Designing a minibinder against a 2-oxoacid dehydrogenase acyltransferase domain

How do you cover a surface that is oily in one place, mostly backbone in another, and charged around the edges? That is the problem posed by this site on the catalytic domain of a 2-oxoacid dehydrogenase acyltransferase from Actinomycetota. Every structure and outcome here is a computed view of the interface, with no laboratory measurement behind it.

The target: MSEPTDLVTPPADVTVAEGTKRGTATTRVPTRVQTAIARRMAEVRATVPTWTASVDVDVQDLADRLPGGAELVDAVAKAVGVALRTHERVNGTWRDGGIETWTQANLALAVDLRGESIVLPTILDAGGQSLEGIAVRRAELQAKAHEGSLRAPDSAGPTFALIDGGAGGPDRFDAIMPPGVGAALAIGAPRRRPWVVGDELRPRLVVTLTLTADHRAIYPSHGGSFLRAVADLLEEPSGILGAA

The starting binder, of 93 residues: DEELRKRIEELREDLAAMAEAIRALQKYLKKLQKRLREAIDRLNNNPGNPAEIYIEIIAIRSKMFETQQLIRLVQYVYAADLAEYEELLKEAQ

Predicted structure:
């Protein structure tokens, strides 16, 4: 059975030694893609210092109240869009030795958008759209990706990235920030967890949100404040379930 | 000059290889999504052995996550190398 990951895995091995203290040691020749990844990741590690922070968010009320056609990812996008309006420092990047920030929150989406796009589509002004409007726009972008009809404007102008790991992913993971933004938010797999509600222990649907940010432009105090605001909007969702 | 031209050609080849890899991974993700829908349909309508189907679904979802993250990694490197490539082309003018 052929798997596409073979394109980044060398077809032949170079066996180096048997009987070492580590058993059999095999050295593989990297593919062109693997070599490009290694070079760029080493360069990024040397030049882009990142930090991460997480919050566990009770999304049970939100899940129970989501309108038809809207998904958890759409609610997170709305909450992020709203929170970025008041946490301007997180809506920025490190650029040519300066800190650049933007007033409009445009979300690059790394969600299950099947298609032929090499770049991520962007939802413009997520904070100014209704939850339903975001859901409709995401569905439109998914259809364009599936049809191969995404165009440059569909991917232009991102200020922040949102990565949905899906139900098959871990409870928590770190986002890979796309170039040009200073922060990205990873959405872990939603899972029912024991949770304190009032004075009672109840099963609640909980999601872990993990922020990755460029420390040169965005400090932990900025990101921590922002992440708490996103969590608050999702836990008391009346503000994001209403009109824009 | 010759060193600049060598770097430009190396980047061109790297970009082509990464684009091909991204497309192949995206195609594989579509195939995994179809397998997931089919497995869920079997579980709901004609399960036979539900435990085996649950294990299959878990494996498919895990592979989908792995594939998505690999796409993101290659996309990141592609975008960064493309920016360098375009800068070097301007220098060669």
């Amino acid at each position: 059975m052929s798997e596409p990951t073979d394109l980044v895995t060398p077809p032949a091995d170079v066996t180096v030694a048997e009987g070492t203290k580590r058993g059999t040691a095999t050295t593989r020749v990297p593919t062109r893609v693997q070599t490009a990844i290694a070079r760029r990741m080493a360069e990024v590690r040397a030049t882009v210092p990142t930090w991460t922070a997480s919050v566990d968010v009770d999304v049970q009320d939100l899940a129970d109240r989501l309108p038809g056609g809207a998904e958890l990812v759409d609610a997170v996008a709305k909450a992020v869009g709203v929170a970025l309006r008041t946490h301007e420092r997180v809506n920025g990047t490190w650029r040519d030795g300066g800190i650049e920030t933007w007033t409009q929150a445009n979300l690059a989406l790394a969600v299950d958008l099947r298609g032929e796009s090499i770049v991520l589509p962007t939802i413009l002004d997520a904070g100014g759209q209704s939850l339903e409007g975001i859901a409709v726009r995401r569905a439109e972008l998914q259809a364009k990706a599936h049809e191969g009809s995404l165009r440059a404007p569909d991917s232009a102008g991102p200020t922040f990235a949102l990565i949905d790991g899906g139900a098959g992913g871990p409870d928590r993971f770190d986002a890979i920030m796309p170039p040009g933004v200073g922060a990205a938010l990873a959405i872990g797999a939603p899972r029912r967890r024991p949770w304190v509600v009032g004075d009672e222990l109840r099963p609640r649907l909980v999601v872990t949100l993990t922020l990755t940010a460029d420390h040169r432009a965005i400090y932990p105090s900025h990101g921590g404040s922002f992440l708490r605001a996103v969590a608050d909007l999702l836990e008391e969702p009346s503000g994001i379930l209403g009109a824009a | 000059d010759e060193e600049l031209r060598k770097r430009i050609e190396e980047l061109r080849e790297d970009l082509a290889a990464m684009a091909e890899a991204i497309r192949a991974l995206q195609k594989y993700l579509k195939k995994l999504q179809k397998r997931l829908r089919e497995a869920i349909d079997r579980l709901n309508n004609n399960p036979g052995n539900p435990a085996e189907i649950y294990i299959e679904i878990i494996a498919i979802r895990s592979k989908m996550f792995e594939t998505q993250q690999l796409i993101r990694l290659v996309q990141y490197v592609y975008a960064a190398d493309l920016a360098e490539y375009e800068e070097l082309l301007k220098e060669a003018q």

The binder meets the target with two helices. Each trial makes a pair of swaps in the best binder so far, which we call the template.

Trial 1. Here's the takeaway for Leu11 to Gln and Arg37 to Ala: predicted binding holds steady. Position 11, on the first helix, has no lasting target contact either way. Alanine at 37 removes a positive charge near the target's Arg114, but any repulsion there seems to cost little. We keep the template.

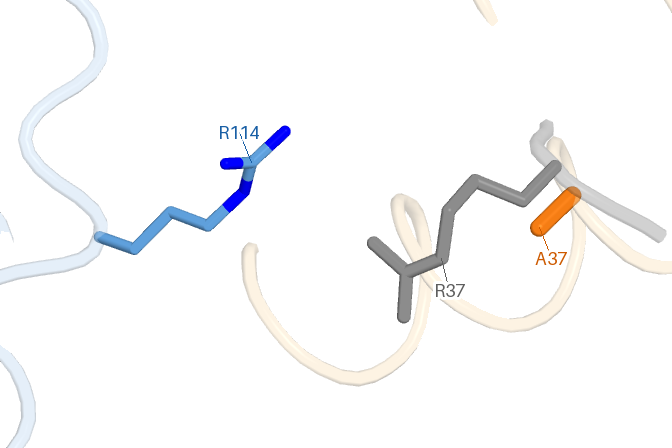
Arg37 to Ala beside target Arg114, with the old side chain gray, the new one orange and target residues blue. These views use one predicted model apiece and draw its polar contacts as dashes; some don't hold up in repeat predictions, and the text doesn't count them.

Trial 2. Next come Tyr28 to Val and Lys63 to Glu, probably indistinguishable from the template in modelled binding. The small valine only grazes target Pro4, where tyrosine rested. On the second helix, Glu63 gives up lysine's salt bridge to target Glu3 and lies against Met1. These contacts at the start of the target chain appear dispensable, and the template stays.

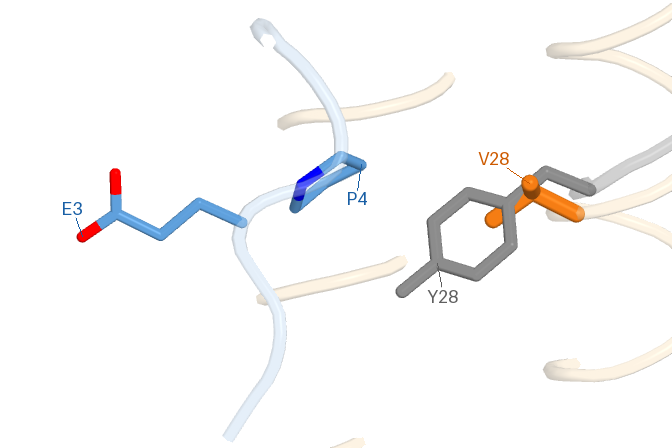
Tyr28 to Val, with target Glu3 and Pro4.

Trial 3. For the variant with Glu13 to Gln and Leu25 to Tyr, predicted affinity is about level. Gln13 trades a salt bridge with target Arg32 for a hydrogen bond and packing. Leu25 lay on target Pro4 and Thr5; tyrosine lies on Pro4 and Leu7 and hydrogen-bonds to their backbone. The added bonds bring no net gain, so neither swap is kept.

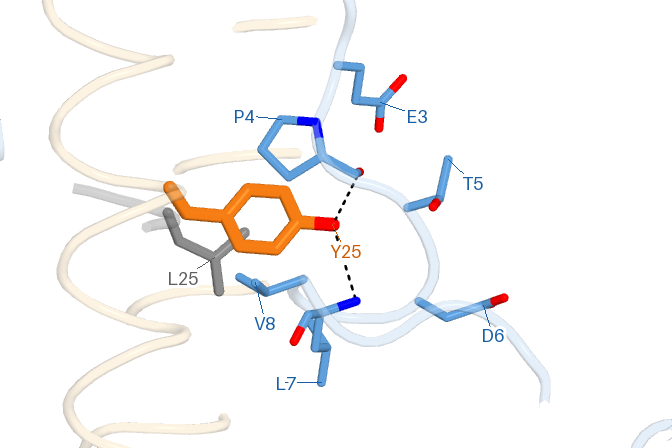
Leu25 to Tyr, along target residues Glu3 through Val8.

Trial 4. According to the model, Arg7 to Trp with Met18 to Tyr greatly decreases binding. Trp7 removes a like charge near target Arg39 and Arg40 but finds no partner. Met18 fitted against Val33 and Ala36 on a target helix, whereas tyrosine keeps only Ala36. A rigid, polar-tipped ring may suit that small nonpolar patch poorly, though we cannot separate the two swaps. Both are dropped.

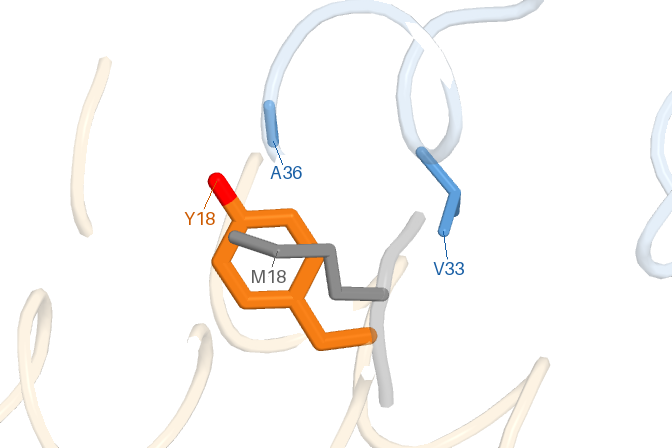
Met18 to Tyr, with target Val33 and Ala36.

Trial 5. Owing to Phe65 to Met and Tyr78 to Val, the complex is predicted to weaken. Phe65, on the second helix, spreads over target Gly165, Gly169, Pro170 and Phe173; methionine reaches just Gly168 and Gly169. Glycines leave backbone exposed, which a flat ring covers well. Val78 also nearly loses tyrosine's contact with target Ile118. Either loss could matter, and we keep both rings.

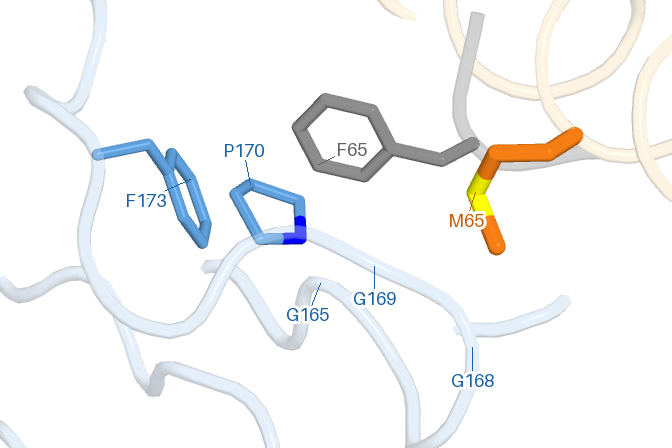
Phe65 to Met, with target Gly165, Gly168, Gly169, Pro170 and Phe173.

Trial 6. With Glu20 to Lys and Gln69 to Lys, the binder is expected to grip worse. Glu20 only brushed target Leu7, while Gln69 lay against target Phe173. Neither lysine holds a steady contact. Losing the packing at 69 is the likelier cause, perhaps because a charged tip prefers water. The template is unchanged.

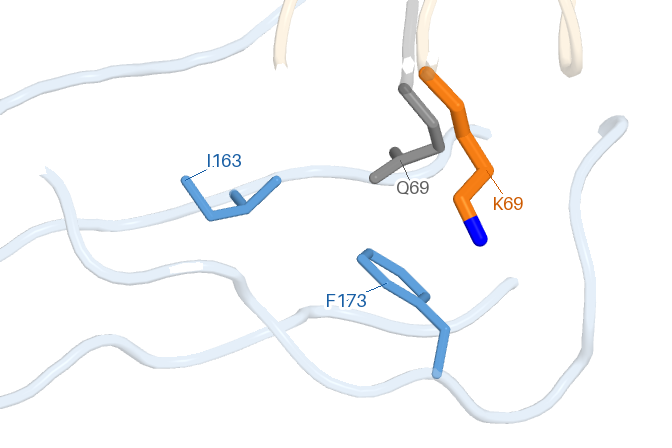
Gln69 to Lys, with target Ile163 and Phe173.

Trial 7. The takeaway for Arg61 to Glu and Tyr76 to Phe is that computed binding stays much the same. Glu61 largely withdraws from target Ala167 and Gly168. Phe76 fills the same nonpolar pocket as tyrosine, formed by target Met41, Val44 and Ile176 through Pro179. So the ring apparently does the work without the hydroxyl. Neither swap goes forward.

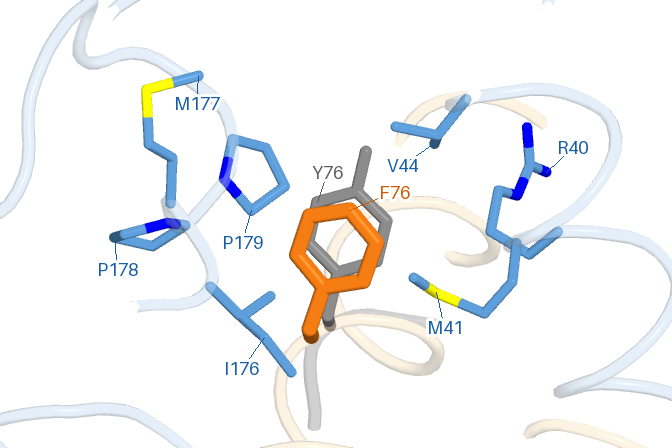
Tyr76 to Phe, among target Met41, Val44 and Ile176 through Pro179.

Trial 8. Consider Glu20 to Gln with Gln26 to Asn: in the prediction, probably no different from the template. Position 20 still just skims target Leu7. Gln26 touched target Glu116 and hydrogen-bonded to the backbone of Ser117; the shorter asparagine bonds to the backbone of Gly115 instead. One hydrogen bond to this loop seems to replace another, and the template stands.

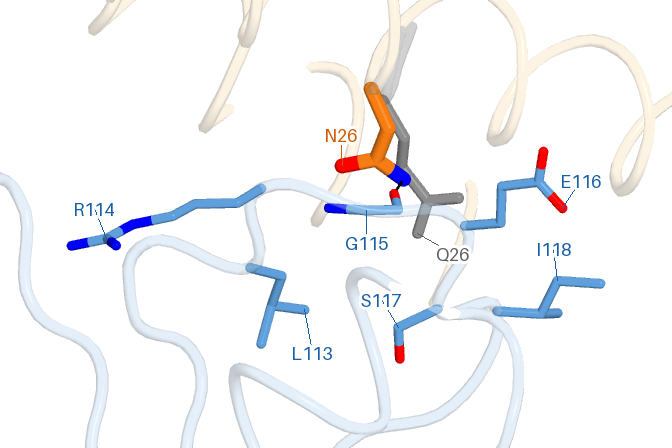
Gln26 to Asn, beside the target loop from Leu113 to Ile118.

Trial 9. For Glu13 to Lys and Gln26 to Lys, modelled affinity holds steady. Lys13 puts a like charge beside target Arg32, but packs against it, and the binder's Glu10 picks up the salt bridge, which may compensate. Lys26 preserves the bond to target Ser117's backbone while leaning on Leu113. We leave the template as it is.

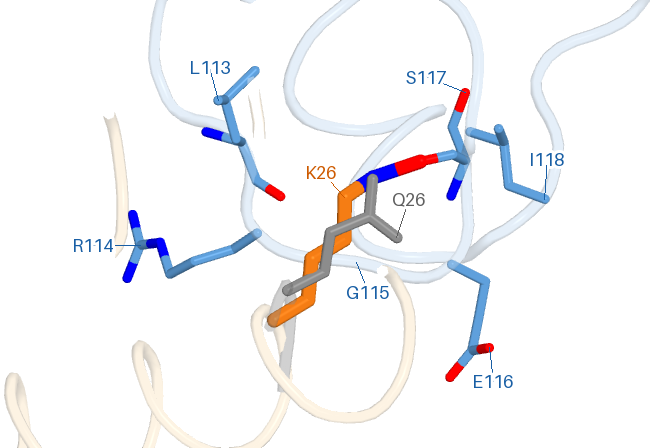
Gln26 to Lys, beside target Leu113 through Ile118.

Trial 10. The model has Arg61 to His with Phe65 to Leu sharply decreasing binding. His61 leaves target Ala167 and Gly168, and Leu65 scarcely reaches Gly169, so the glycine-rich loop is largely uncovered. Position 61 tolerated glutamate in trial 7, and both pairs that remove Phe65 have suffered, which points to the missing ring. We discard both swaps.

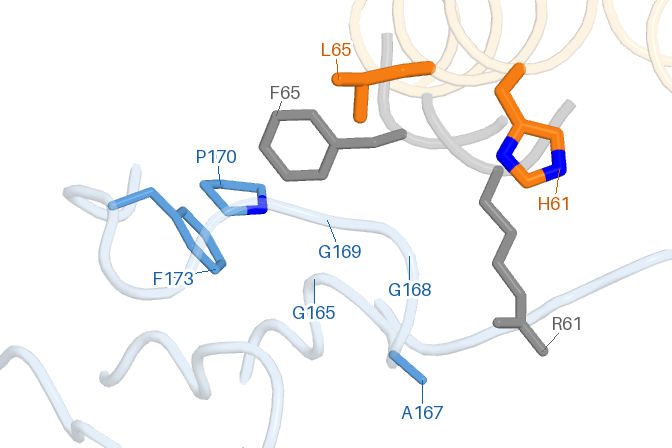
Phe65 to Leu and Arg61 to His, with target Gly165, Ala167 through Pro170, and Phe173.

Trial 11. As a result of Tyr76 to Phe and Asp81 to Asn, the modelled complex strengthens. Asp81 formed salt bridges with target Arg39 and Arg40; asparagine hydrogen-bonds to Arg40. Phe76 here retains only Ile176 of its target pocket, so these contacts don't explain the gain. Because Phe76 was part of a neutral pair in trial 7, Asn81 is the likelier contributor, perhaps because an amide is cheaper to strip of water. This becomes the template.

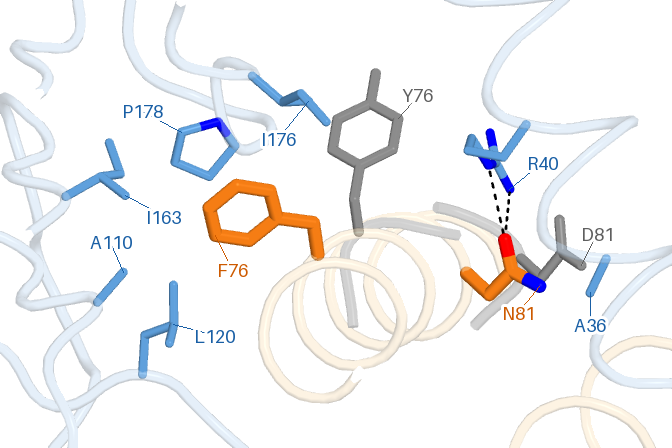
Tyr76 to Phe and Asp81 to Asn, with target residues including Arg40, Ile176 and Pro178.

Trial 12. With Glu10 to Lys and Thr67 to Ser, the predicted grip loosens. In this template, Glu10 makes a salt bridge with target Arg39; lysine instead brings positive charge close to both Arg32 and Arg39. Ser67 loses only a glancing touch on target Thr5. Repulsion is the plausible explanation, and we keep neither.

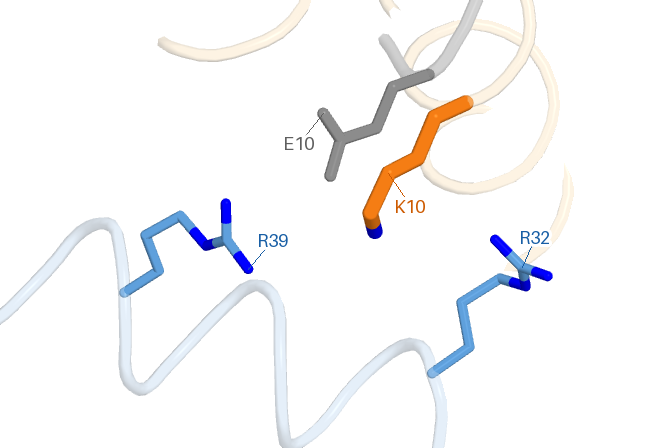
Glu10 to Lys, with target Arg32 and Arg39.

Trial 13. Here's what Leu70 to Asp and Tyr78 to His come to: predicted binding deteriorates. Leu70 packed against target Thr5, and aspartate, short and charged, abandons it. His78 still meets target Ile118, but with a smaller, more polar ring. Both swaps reduce nonpolar surface, and either may be responsible. The template stays.

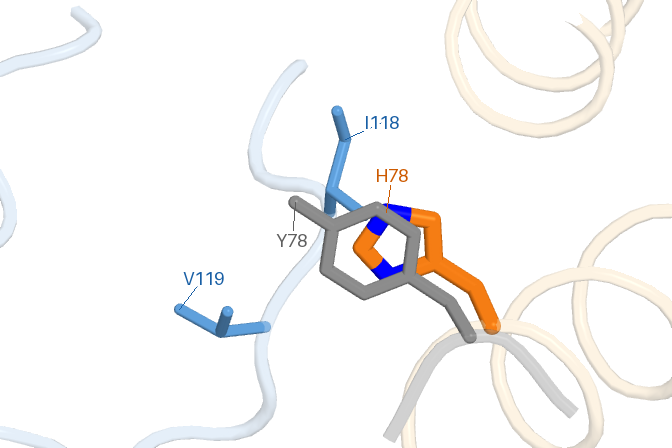
Tyr78 to His, with target Ile118 and Val119.

Trial 14. Take Ala21 to Glu and Lys63 to Arg, probably on a par with the template in computed binding. Alanine hardly reached target Val8 and Val33; glutamate packs against Leu7 and Val33 and hydrogen-bonds to Val8's backbone and to Thr9. Lys63 has no steady contact in this template, while arginine bridges to target Glu3 and bonds to Pro4's backbone. The cost of taking charges out of water may cancel these gains. Neither swap is kept.

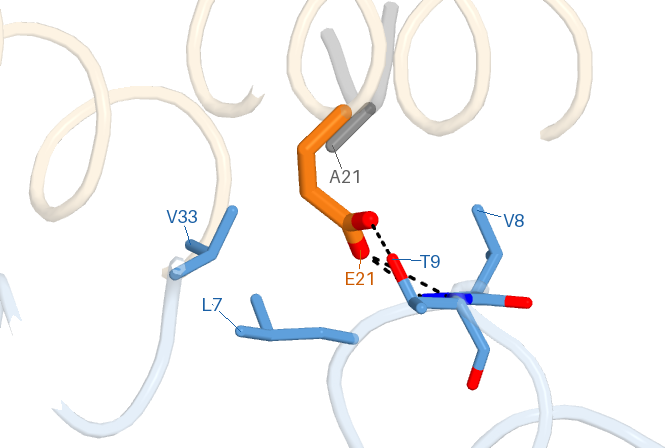
Ala21 to Glu, with target Leu7, Val8, Thr9 and Val33.

Trial 15. For the Glu13 to Leu and Gln33 to Tyr variant, predicted affinity improves. Leu13 lies against target Arg32, presumably along its hydrocarbon stem, and the binder's Glu10 takes over the salt bridge. Tyr33 keeps glutamine's hydrogen bond to target Asp112 and adds packing on Asp112 and Arg114. Both swaps plausibly cover more surface while polar partners stay satisfied. They enter the template together.

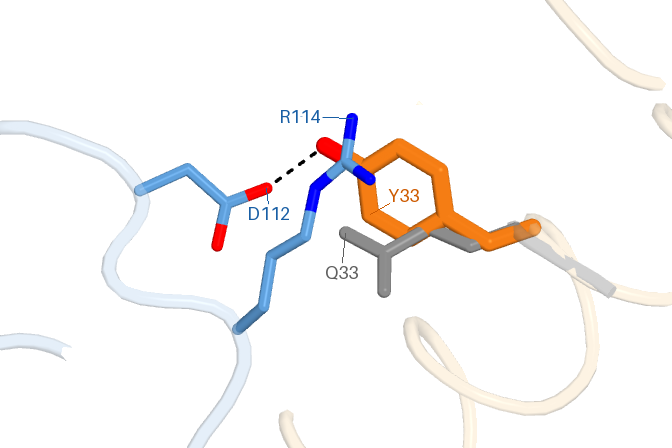
Gln33 to Tyr, with target Asp112 and Arg114.

Trial 16. By the model's estimate, Met18 to Leu with Ser62 to Arg increases binding. In this template Met18 touches target Val33 alone, and leucine covers Ala36 too. Ser62 had no contact, and arginine merely grazes target Gly168. A compact, branched side chain may fit at 18 where tyrosine did not, though the pair shares the credit. We carry both forward.

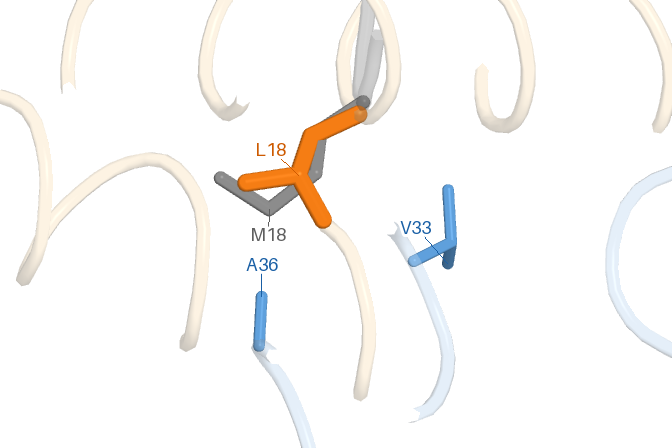
Met18 to Leu, with target Val33 and Ala36.

Trial 17. Owing to Arg72 to Tyr and Val77 to Met, the complex is expected to weaken greatly. Tyr72 keeps arginine's hydrogen bonds to the backbone of target Ala110 and Val111, and adds Asp112 and packing on Ile163. Met77 still meets target Ile37 and Arg40 but trades Ala36 for Met41. These contacts don't explain so large a drop; crowding or the lost charge is possible. Both swaps are dropped.

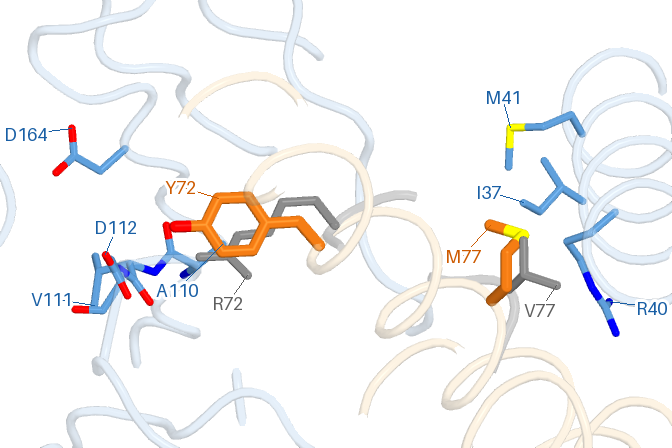
Arg72 to Tyr and Val77 to Met, with target Ile37, Arg40, Met41, Ala110 through Asp112, and Asp164.

The best design overall is the one from trial 16, with a confidently modelled interface and predicted binding far better than at the start. It carries Glu13 to Leu, Met18 to Leu, Gln33 to Tyr, Ser62 to Arg, Tyr76 to Phe and Asp81 to Asn.

Its sequence: DEELRKRIEELRLDLAALAEAIRALQKYLKKLYKRLREAIDRLNNNPGNPAEIYIEIIAIRRKMFETQQLIRLVQFVYAANLAEYEELLKEAQ

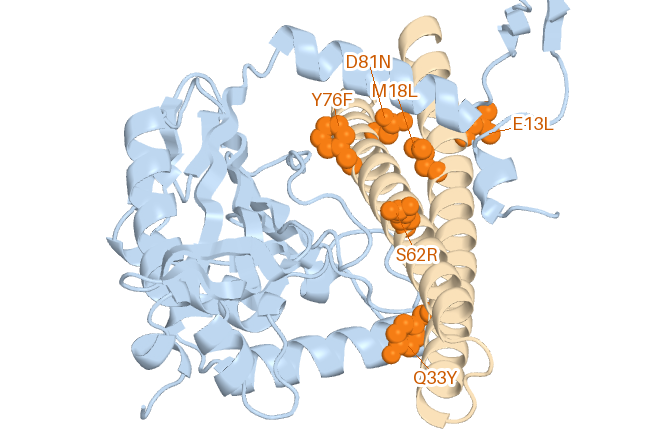
The final complex, with the target pale blue, the binder pale orange and side chains that differ from the start as orange spheres.

So what does this target want? Remembering that the swaps came in pairs, the predictions favor a nonpolar core on the binder's second helix: Leu73 and Val77 against the target helix bearing Ile37, and an aromatic ring at 76, which again fills the pocket from Met41 to Pro179 in the final model. They favor Phe65 over the target's glycine-rich loop, Gln69 on its Phe173, Tyr78 on its Ile118, leucine at 70, and Arg72 bonding to its backbone at Ala110 and Val111.

On the first helix, they favor leucine at 18 against target Val33 and Ala36, leucine at 13 along target Arg32, and tyrosine at 33 beside target Arg114. The target's arginines are met by the binder's acidic Glu10, Asp14 and Glu84, with a neutral amide serving at 81.

The predictions argue against losing the ring at 65, shrinking the one at 78, placing lysine at 10 or 69 or aspartate at 70, putting a ring at 18, and changing 72 and 77 together to tyrosine and methionine. Extra hydrogen bonds near the start of the target chain bring no predicted gain.